# Interface variants of a minibinder against Helicobacter ribosomal RNA small subunit methyltransferase E

The starting design was a 65-residue minibinder modelled with its strands lying against helices and loops of the target, ribosomal RNA small subunit methyltransferase E from Helicobacter. All structures and binding outcomes described here were computed, and none was measured in an assay.

Target sequence: MRFCYHKESGSHELCIEGELFVHLYKSRRTKKETPLAFCNLMDGKLHHYVQVEITKKSALLSLQSSQDYVVLPKKTHLLWAITESKNIEKTLPILNQLGVRKLSLFYANRSQRNEKISLPRLEKILIASCEQCGRSTLMELEILKNTKEALALYPSAKILHFGGKCFGQGDFEHGVMIGPEGGFDAEEVRAFLGHEILGIDGGIVLRSESAALFIAALGL

Starting design: VLYWRNENRTVVLFPDMEGRRYAIVIDHLPGGRYRLRLFDLDDPDDDFDYDEYFSGFSFEFYHRN

Backbone model:
Amino acid sequence: MRFCYHKESGSHELCIEGELFVHLYKSRRTKKETPLAFCNLMDGKLHHYVQVEITKKSALLSLQSSQDYVVLPKKTHLLWAITESKNIEKTLPILNQLGVRKLSLFYANRSQRNEKISLPRLEKILIASCEQCGRSTLMELEILKNTKEALALYPSAKILHFGGKCFGQGDFEHGVMIGPEGGFDAEEVRAFLGHEILGIDGGIVLRSESAALFIAALGL
Amino acid sequence: VLYWRNENRTVVLFPDMEGRRYAIVIDHLPGGRYRLRLFDLDDPDDDFDYDEYFSGFSFEFYHRN
Repeated sequence: MRFCYHKESGSHELCIEGELFVHLYKSRRTKKETPLAFCNLMDGKLHHYVQVEITKKSALLSLQSSQDYVVLPKKTHLLWAITESKNIEKTLPILNQLGVRKLSLFYANRSQRNEKISLPRLEKILIASCEQCGRSTLMELEILKNTKEALALYPSAKILHFGGKCFGQGDFEHGVMIGPEGGFDAEEVRAFLGHEILGIDGGIVLRSESAALFIAALGL
Repeated sequence: VLYWRNENRTVVLFPDMEGRRYAIVIDHLPGGRYRLRLFDLDDPDDDFDYDEYFSGFSFEFYHRN
């Protein structure tokens, strides 16, 4: 663990309670003299706190120092068609470590429409991943209704699809769209007009999560 | 995350949330093709050869069933 997340990191005092208190003082048995590192994932700083007072259920911390701590994400934006929520959740920490800046999930025509995606749950997974890997900024997350809305919102997005030309560049800032396991249907493909189509030569079919990892790795 | 890249290859080493180690290897092949492999470095049956992926050539994508 590189740091603990707390949204109020940088305040002159922090009061640590609940699950975080139990984790730090009962499970990890933090020594009173040990400074604690905290990050809020927004201000680009790592904040070190000294422990002022520890009770049975809480700890009062005082800010000792702050230092610039910027682990910049890459510029990559993924437009990833919703697949099984379990696979998204498993893949998300890997995408976080690969520096993906933004993840836009959407219901493609061949996505499982009954998949329920919880943004609060995904955010919790991302925060834990940041604490582990040391990424200092939170990946942007959104859910879009469908393929057409996604393309309308991101008109310069590139689309990973059959028949596309070979990759010429690693500029993924404006989005790379990745389809569901069943691919895009004909109606969706007609909506690709005006978008650059990226292809994988040789007729190889990737699983959706493998394609997401591929683009994220190329965007390093 | 640790990675290395040249004109022909990108190698990325990373752990999952449980600390299990993985490698992604991407080869840039002639004709704009790519070869992608994912290795589980903590699986004794998974043959990740450090020298092969920094000095040699590797295999094409496998079709998933």

Binder V1 and F14 rested on target Q97 and I94, respectively, and binder M17 lay among target P93, A128, S129 and Q132. Binder Y3 and V12 met target L220, while binder R5 hydrogen-bonded to the target backbone at A217, L218 and L220. Binder I26 and Y34 both contacted target F214.

Each variant was made from, and compared with, the working design, meaning the highest-ranked design up to that point.

## The binder's position 17 loop and strand 4

The variant combining M17Y and G19H ranked lower than the starting design and was not kept. Binder M17 had fitted against helical target residues, whereas G19 had only grazed target Q132. A rigid ring may fit that site less well than flexible methionine, but the variant could not be placed reliably, and either edit could have been responsible.

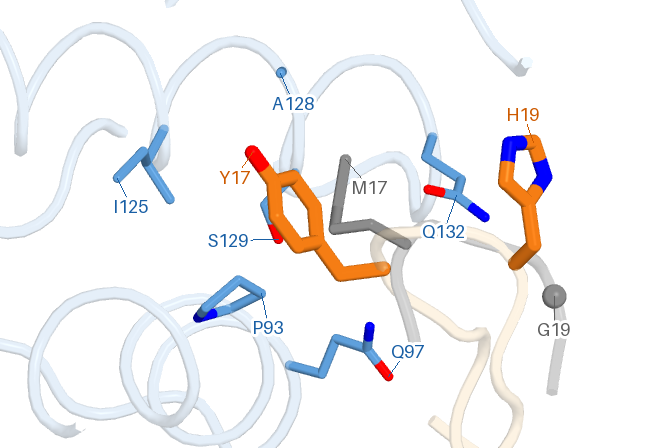
Binder M17Y and G19H, with old side chains in gray, new ones in orange and target residues, including P93, A128, S129 and Q132, in blue. These views use one predicted model apiece and draw its polar contacts as dashes; the discussion ignores those that don't recur across predictions.

R33V with L36F gave a large predicted gain, and both edits entered the working design. Binder V33 contacted target D201, as arginine had. Binder L36 had scarcely reached target L206, S210 and F214, whereas F36 packed against these and L213. The larger ring probably filled this mostly hydrophobic patch better, although its effect was not separated from that of R33V.

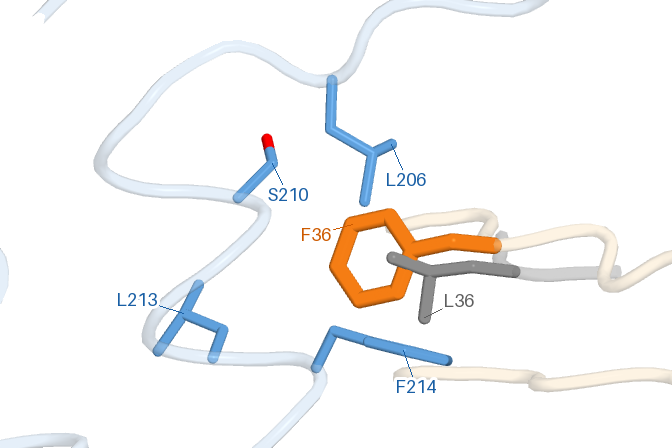
Binder L36F with target L206, S210, L213 and F214.

## The binder's N-terminus and strands

V1M alone was predicted to be strongly deleterious and was set aside. Binder V1 had rested on target Q97; methionine lay on L98 and L220 instead, and the binder moved. New contacts formed elsewhere, but binder P15 lost its backbone hydrogen bond to target Q97, and M17 left target A128 and S129. These losses may have outweighed the additions.

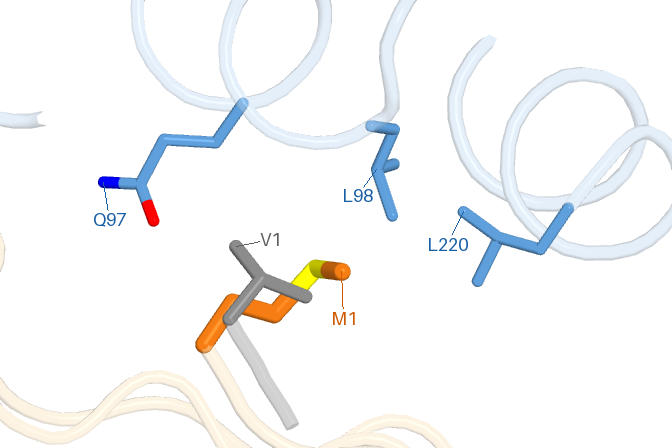
Binder V1M beside target Q97, L98 and L220.

D16A with V33L ranked far lower, leaving the working design unchanged. In that design, binder D16 made only marginal contact with target Q132, and V33 sat against target D201. The variant had no dependable bound model, and these modest contacts did not explain so large a loss.

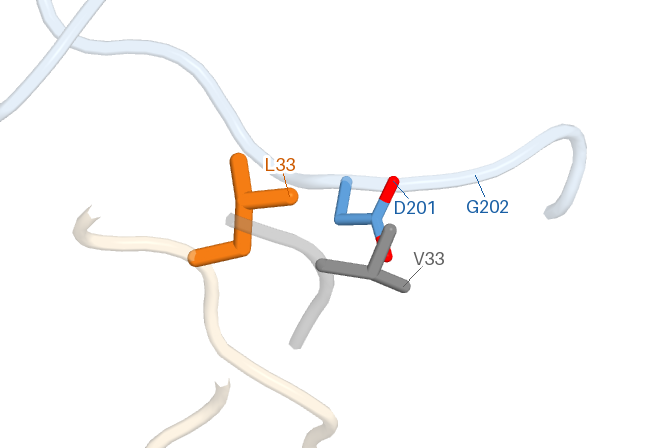
Binder V33L near target D201 and G202.

Pairing Y3R with Y34L produced a large predicted loss. Binder Y3 had covered target L220, while Y34 had packed against target F167 and F214 and hydrogen-bonded to the backbone of F167 and G168. Leucine lacks a hydroxyl for such bonds, and arginine would bring charge to a nonpolar contact. Either could have mattered, as the variant's placement was unresolved.

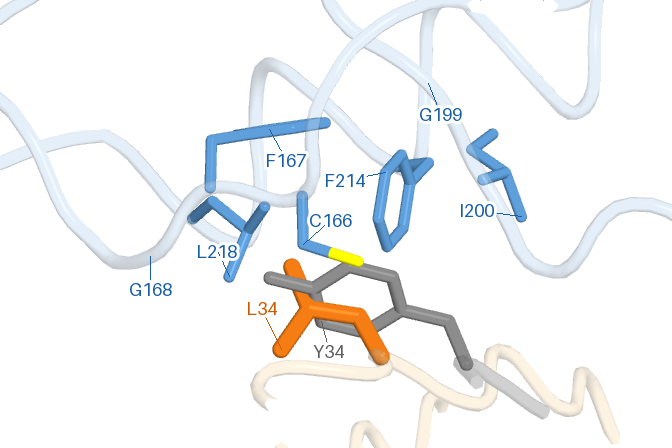
Binder Y34L among target residues including F167, G168, F214 and L218.

Y3L with R64I was predicted to be about neutral and was not carried forward. The binder shifted, but L3 kept the contact with target L220. Binder R64 had been close to the similarly charged target K74, whereas I64 lay on L220. Removing that apparent repulsion brought no net benefit in this pairing.

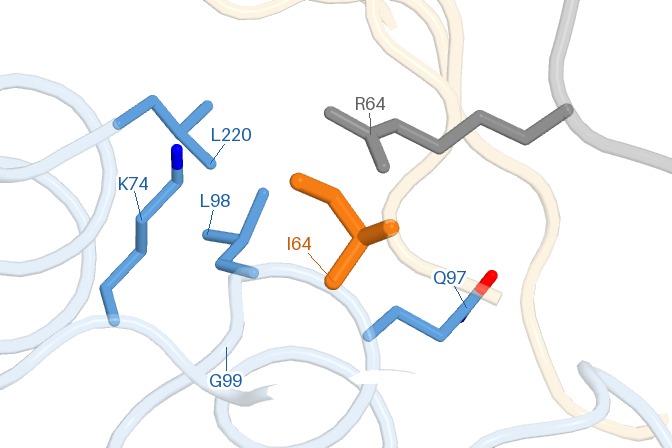
Binder R64I, with the old binder laid onto the new pose, near target K74, Q97, L98 and L220.

The F14W and G32L variant ranked far below the working design. Binder F14 had leaned on target I94, and G32 had just brushed target C166. No reliable pose emerged. Both edits added bulk, so crowding was plausible, as was a need for glycine's backbone freedom at position 32.

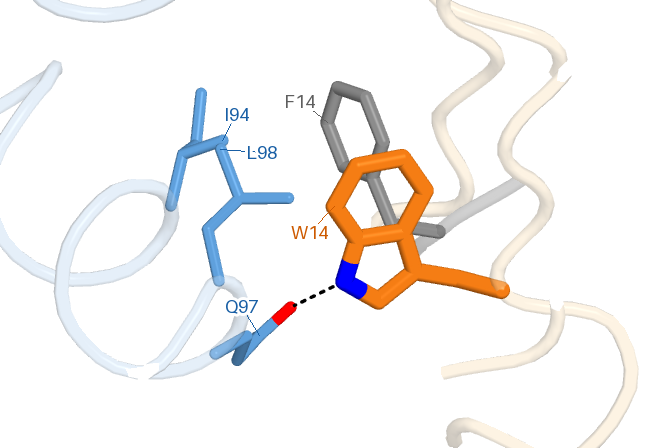
Binder F14W with target I94, Q97 and L98.

## Positions facing the target's helices

F14Y with L38E ranked higher and became the working design. Binder Y14 stayed on target I94. Binder L38 had lacked a stable partner, but E38 formed a salt bridge with target R207 and a hydrogen bond to S210, suggesting that a carboxylate suited this polar spot.

The binder also moved: V1 reached target L98, Y34 exchanged a hydrogen bond to the F167 backbone for a backbone pairing with target D201, and binder R35 formed a salt bridge with D201. The gain could not be assigned to either edit alone.

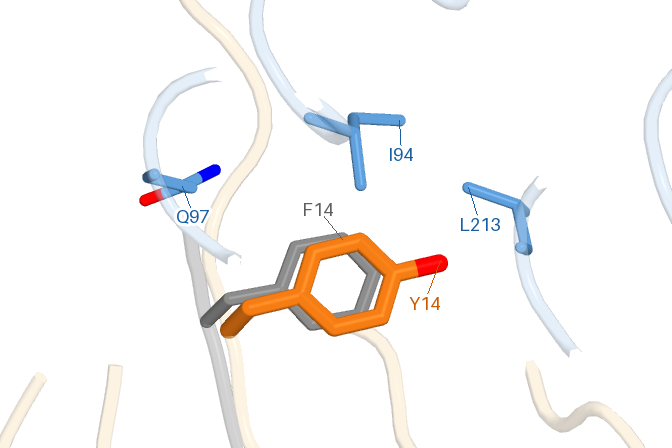
Binder F14Y with target I94, Q97 and L213.

M17E with E38N was predicted to be strongly deleterious. Neither new residue held a steady contact, so binder position 17 gave up its packing and position 38 its bonds to target R207 and S210. The binder shifted, and its R35 lost the salt bridge to target D201. Charge probably suited the methionine site poorly, and neutral asparagine could not replace the E38 ion pair.

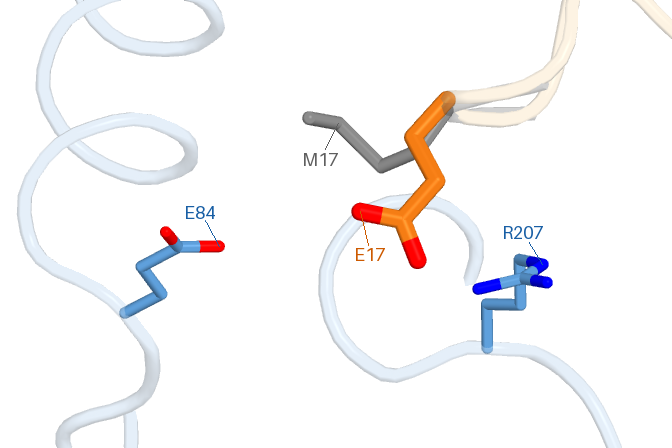
Binder M17E, with the old binder laid onto the new pose, alongside target E84 and R207.

Combining V1E and Y14I led to a large predicted loss. Binder V1 had contacted target Q97 and L98, and Y14 had covered target I94. The variant's binding mode was uncertain. A charge next to target L98, the loss of the aromatic ring, or both may have been unfavorable.

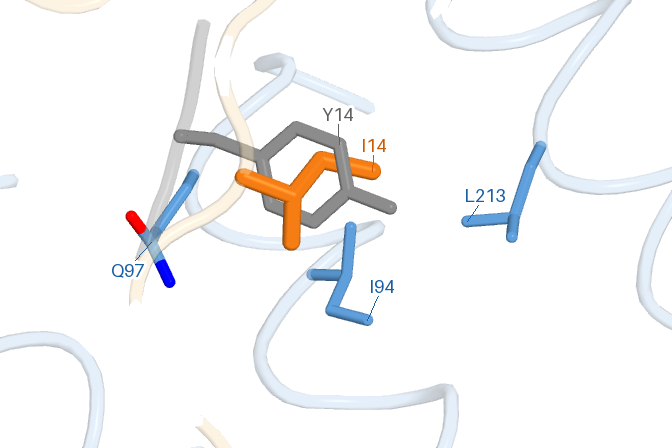
Binder Y14I near target I94, Q97 and L213.

V12F with M17S ranked far lower. Binder V12 had sat on target L220, and M17 had spanned target P93, A128, S129 and Q132. Serine was probably too short for that span, and phenylalanine may have crowded L220, but there was no trustworthy pose to distinguish these explanations.

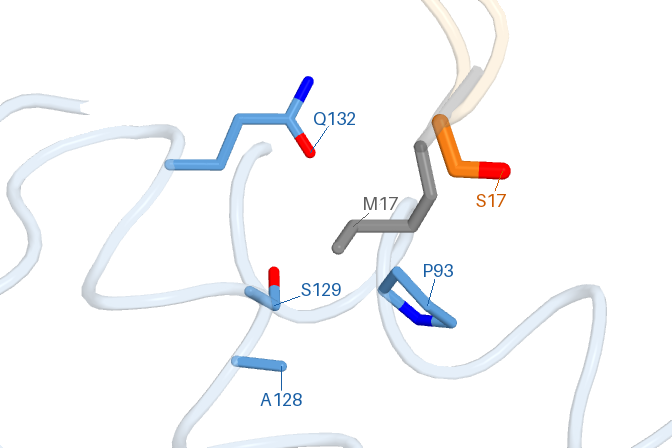
Binder M17S, with the variant laid onto the earlier design's pose, beside target P93, A128, S129 and Q132.

## Around the target's C-terminus

R5M on its own caused a large predicted loss. Binder R5 had hydrogen-bonded to the backbone of target A217, L218 and L220; methionine merely rested on L218. The binder moved, and although Y3 found new hydrogen bonds, both Y3 and V12 came off target L220. Arginine can donate hydrogen bonds to the carbonyls exposed at a helix end, which methionine cannot, and this probably anchored the neighboring contacts.

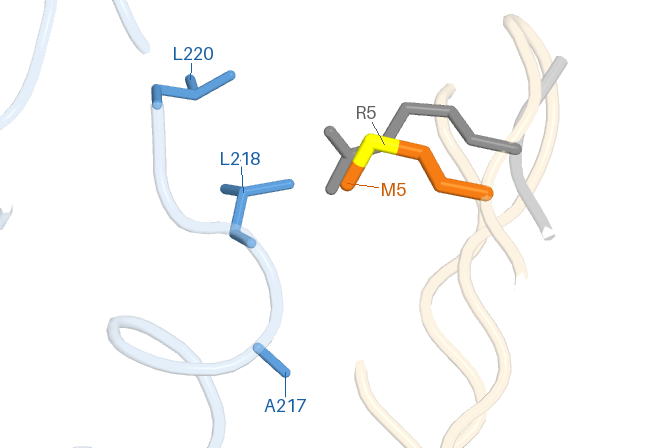
Binder R5M with target A217, L218 and L220.

The variant carrying I26R and L29V ranked far lower. Binder I26 had packed against target F214 and L218, while L29 had only skimmed target D201. Placing a charge on that hydrophobic helix face was the likelier cause, although the edits were not separated and the complex could not be modelled with confidence.

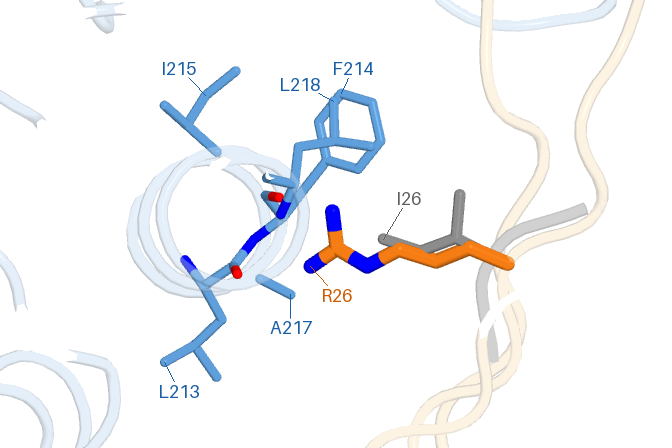
Binder I26R, with the variant laid onto the earlier design's pose, near target residues including F214, A217 and L218.

V1M, now made in the working design containing Y14 and E38, was predicted to be beneficial and was retained. Binder M1 kept valine's contacts with target Q97 and L98 and added L220, on which binder R5 also packed. Earlier, the same edit had displaced the binder and ranked far lower. The intervening edits had apparently positioned the binder so that the longer side chain could extend the interface without disturbing it.

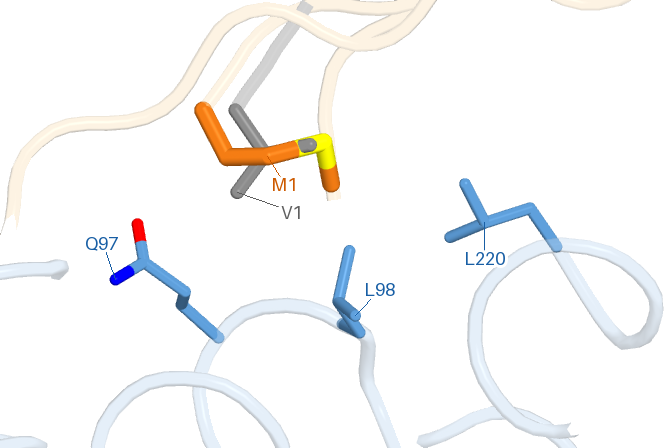
Binder V1M with target Q97, L98 and L220.

## Binder strand 2 and the periphery

Y14L alone ranked far below the working design. Binder L14 contacted target Q97 instead of I94, which binder Y22 took up. Meanwhile, binder P15 lost its hydrogen bond to Q97, and M17 lost target P93 and A128. A ring of suitable size at position 14 therefore seemed to help keep the adjoining segment seated.

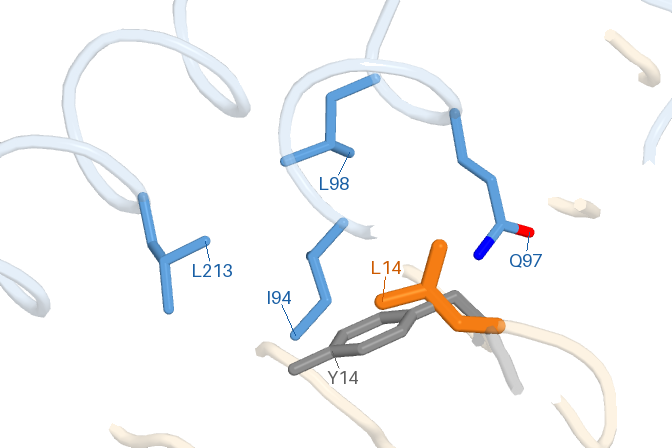
Binder Y14L among target I94, Q97, L98 and L213.

L2E with F61D yielded a predicted gain, and both edits were carried forward. Neither binder position touched the target steadily before or after, so contacts did not explain the result. Effects on the binder's fold or overall charge were possible.

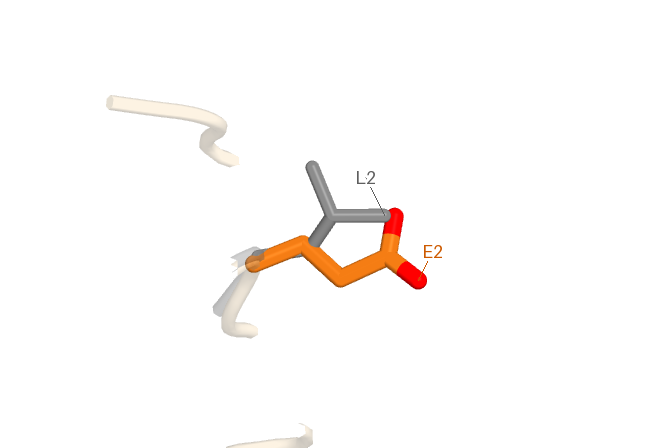
Binder L2E, with no target residue close enough to be drawn.

P15R ranked about level with the working design and was not adopted. Binder R15 made the same hydrogen bond to target Q97 as proline, and M1 picked up contact with target L220. Because the bond came from the binder's backbone, side-chain identity probably mattered little here.

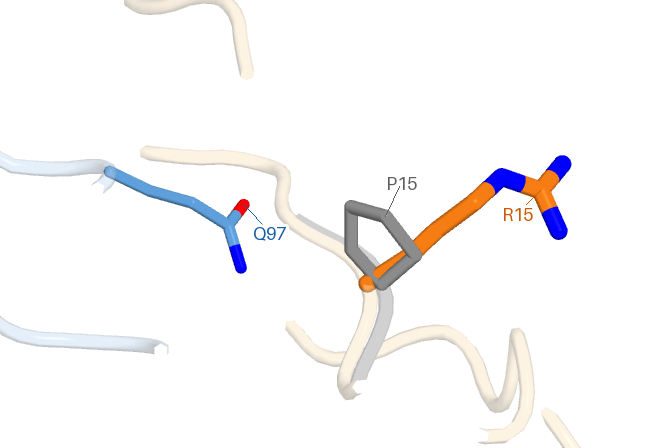
Binder P15R beside target Q97.

## The whole interface

The best design overall carried V1M, L2E, F14Y, R33V, L36F, L38E and F61D. It ranked far higher than the starting design, and its interface was predicted with confidence.

Final design: MEYWRNENRTVVLYPDMEGRRYAIVIDHLPGGVYRFREFDLDDPDDDFDYDEYFSGFSFEDYHRN

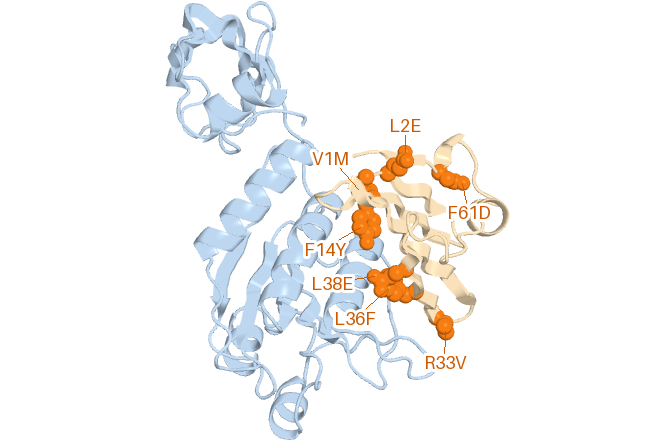
The final complex, with the target in pale blue, the binder in pale orange and side chains that differ from the start as orange spheres.

The predictions favored hydrophobic coverage of the target's C-terminal helix, with binder F36 on target L206, S210, L213 and F214, and binder I26 and Y34 on F214 and L218. They also favored phenylalanine or tyrosine at binder position 14 against target I94, and methionine at 17 between target P93 and the helix bearing A128. Methionine at position 1 was preferred only once Y14 and E38 were present.

Among polar contacts, the predictions favored arginine at binder position 5 for the target's terminal backbone, and glutamate at 38 near target S210 and R207, although only its S210 hydrogen bond persisted in the final model. Single edits supported the preferences at positions 1, 5 and 14; the others were inferred from paired edits.

The clearest changes to avoid were exchanging binder R5 or Y14 for a nonpolar side chain such as methionine or leucine, respectively. Less directly, the predictions argued against glutamate at 1 or 17, arginine at 26, serine or tyrosine at 17, leucine at 34, and much added bulk at 12, 14 or 32.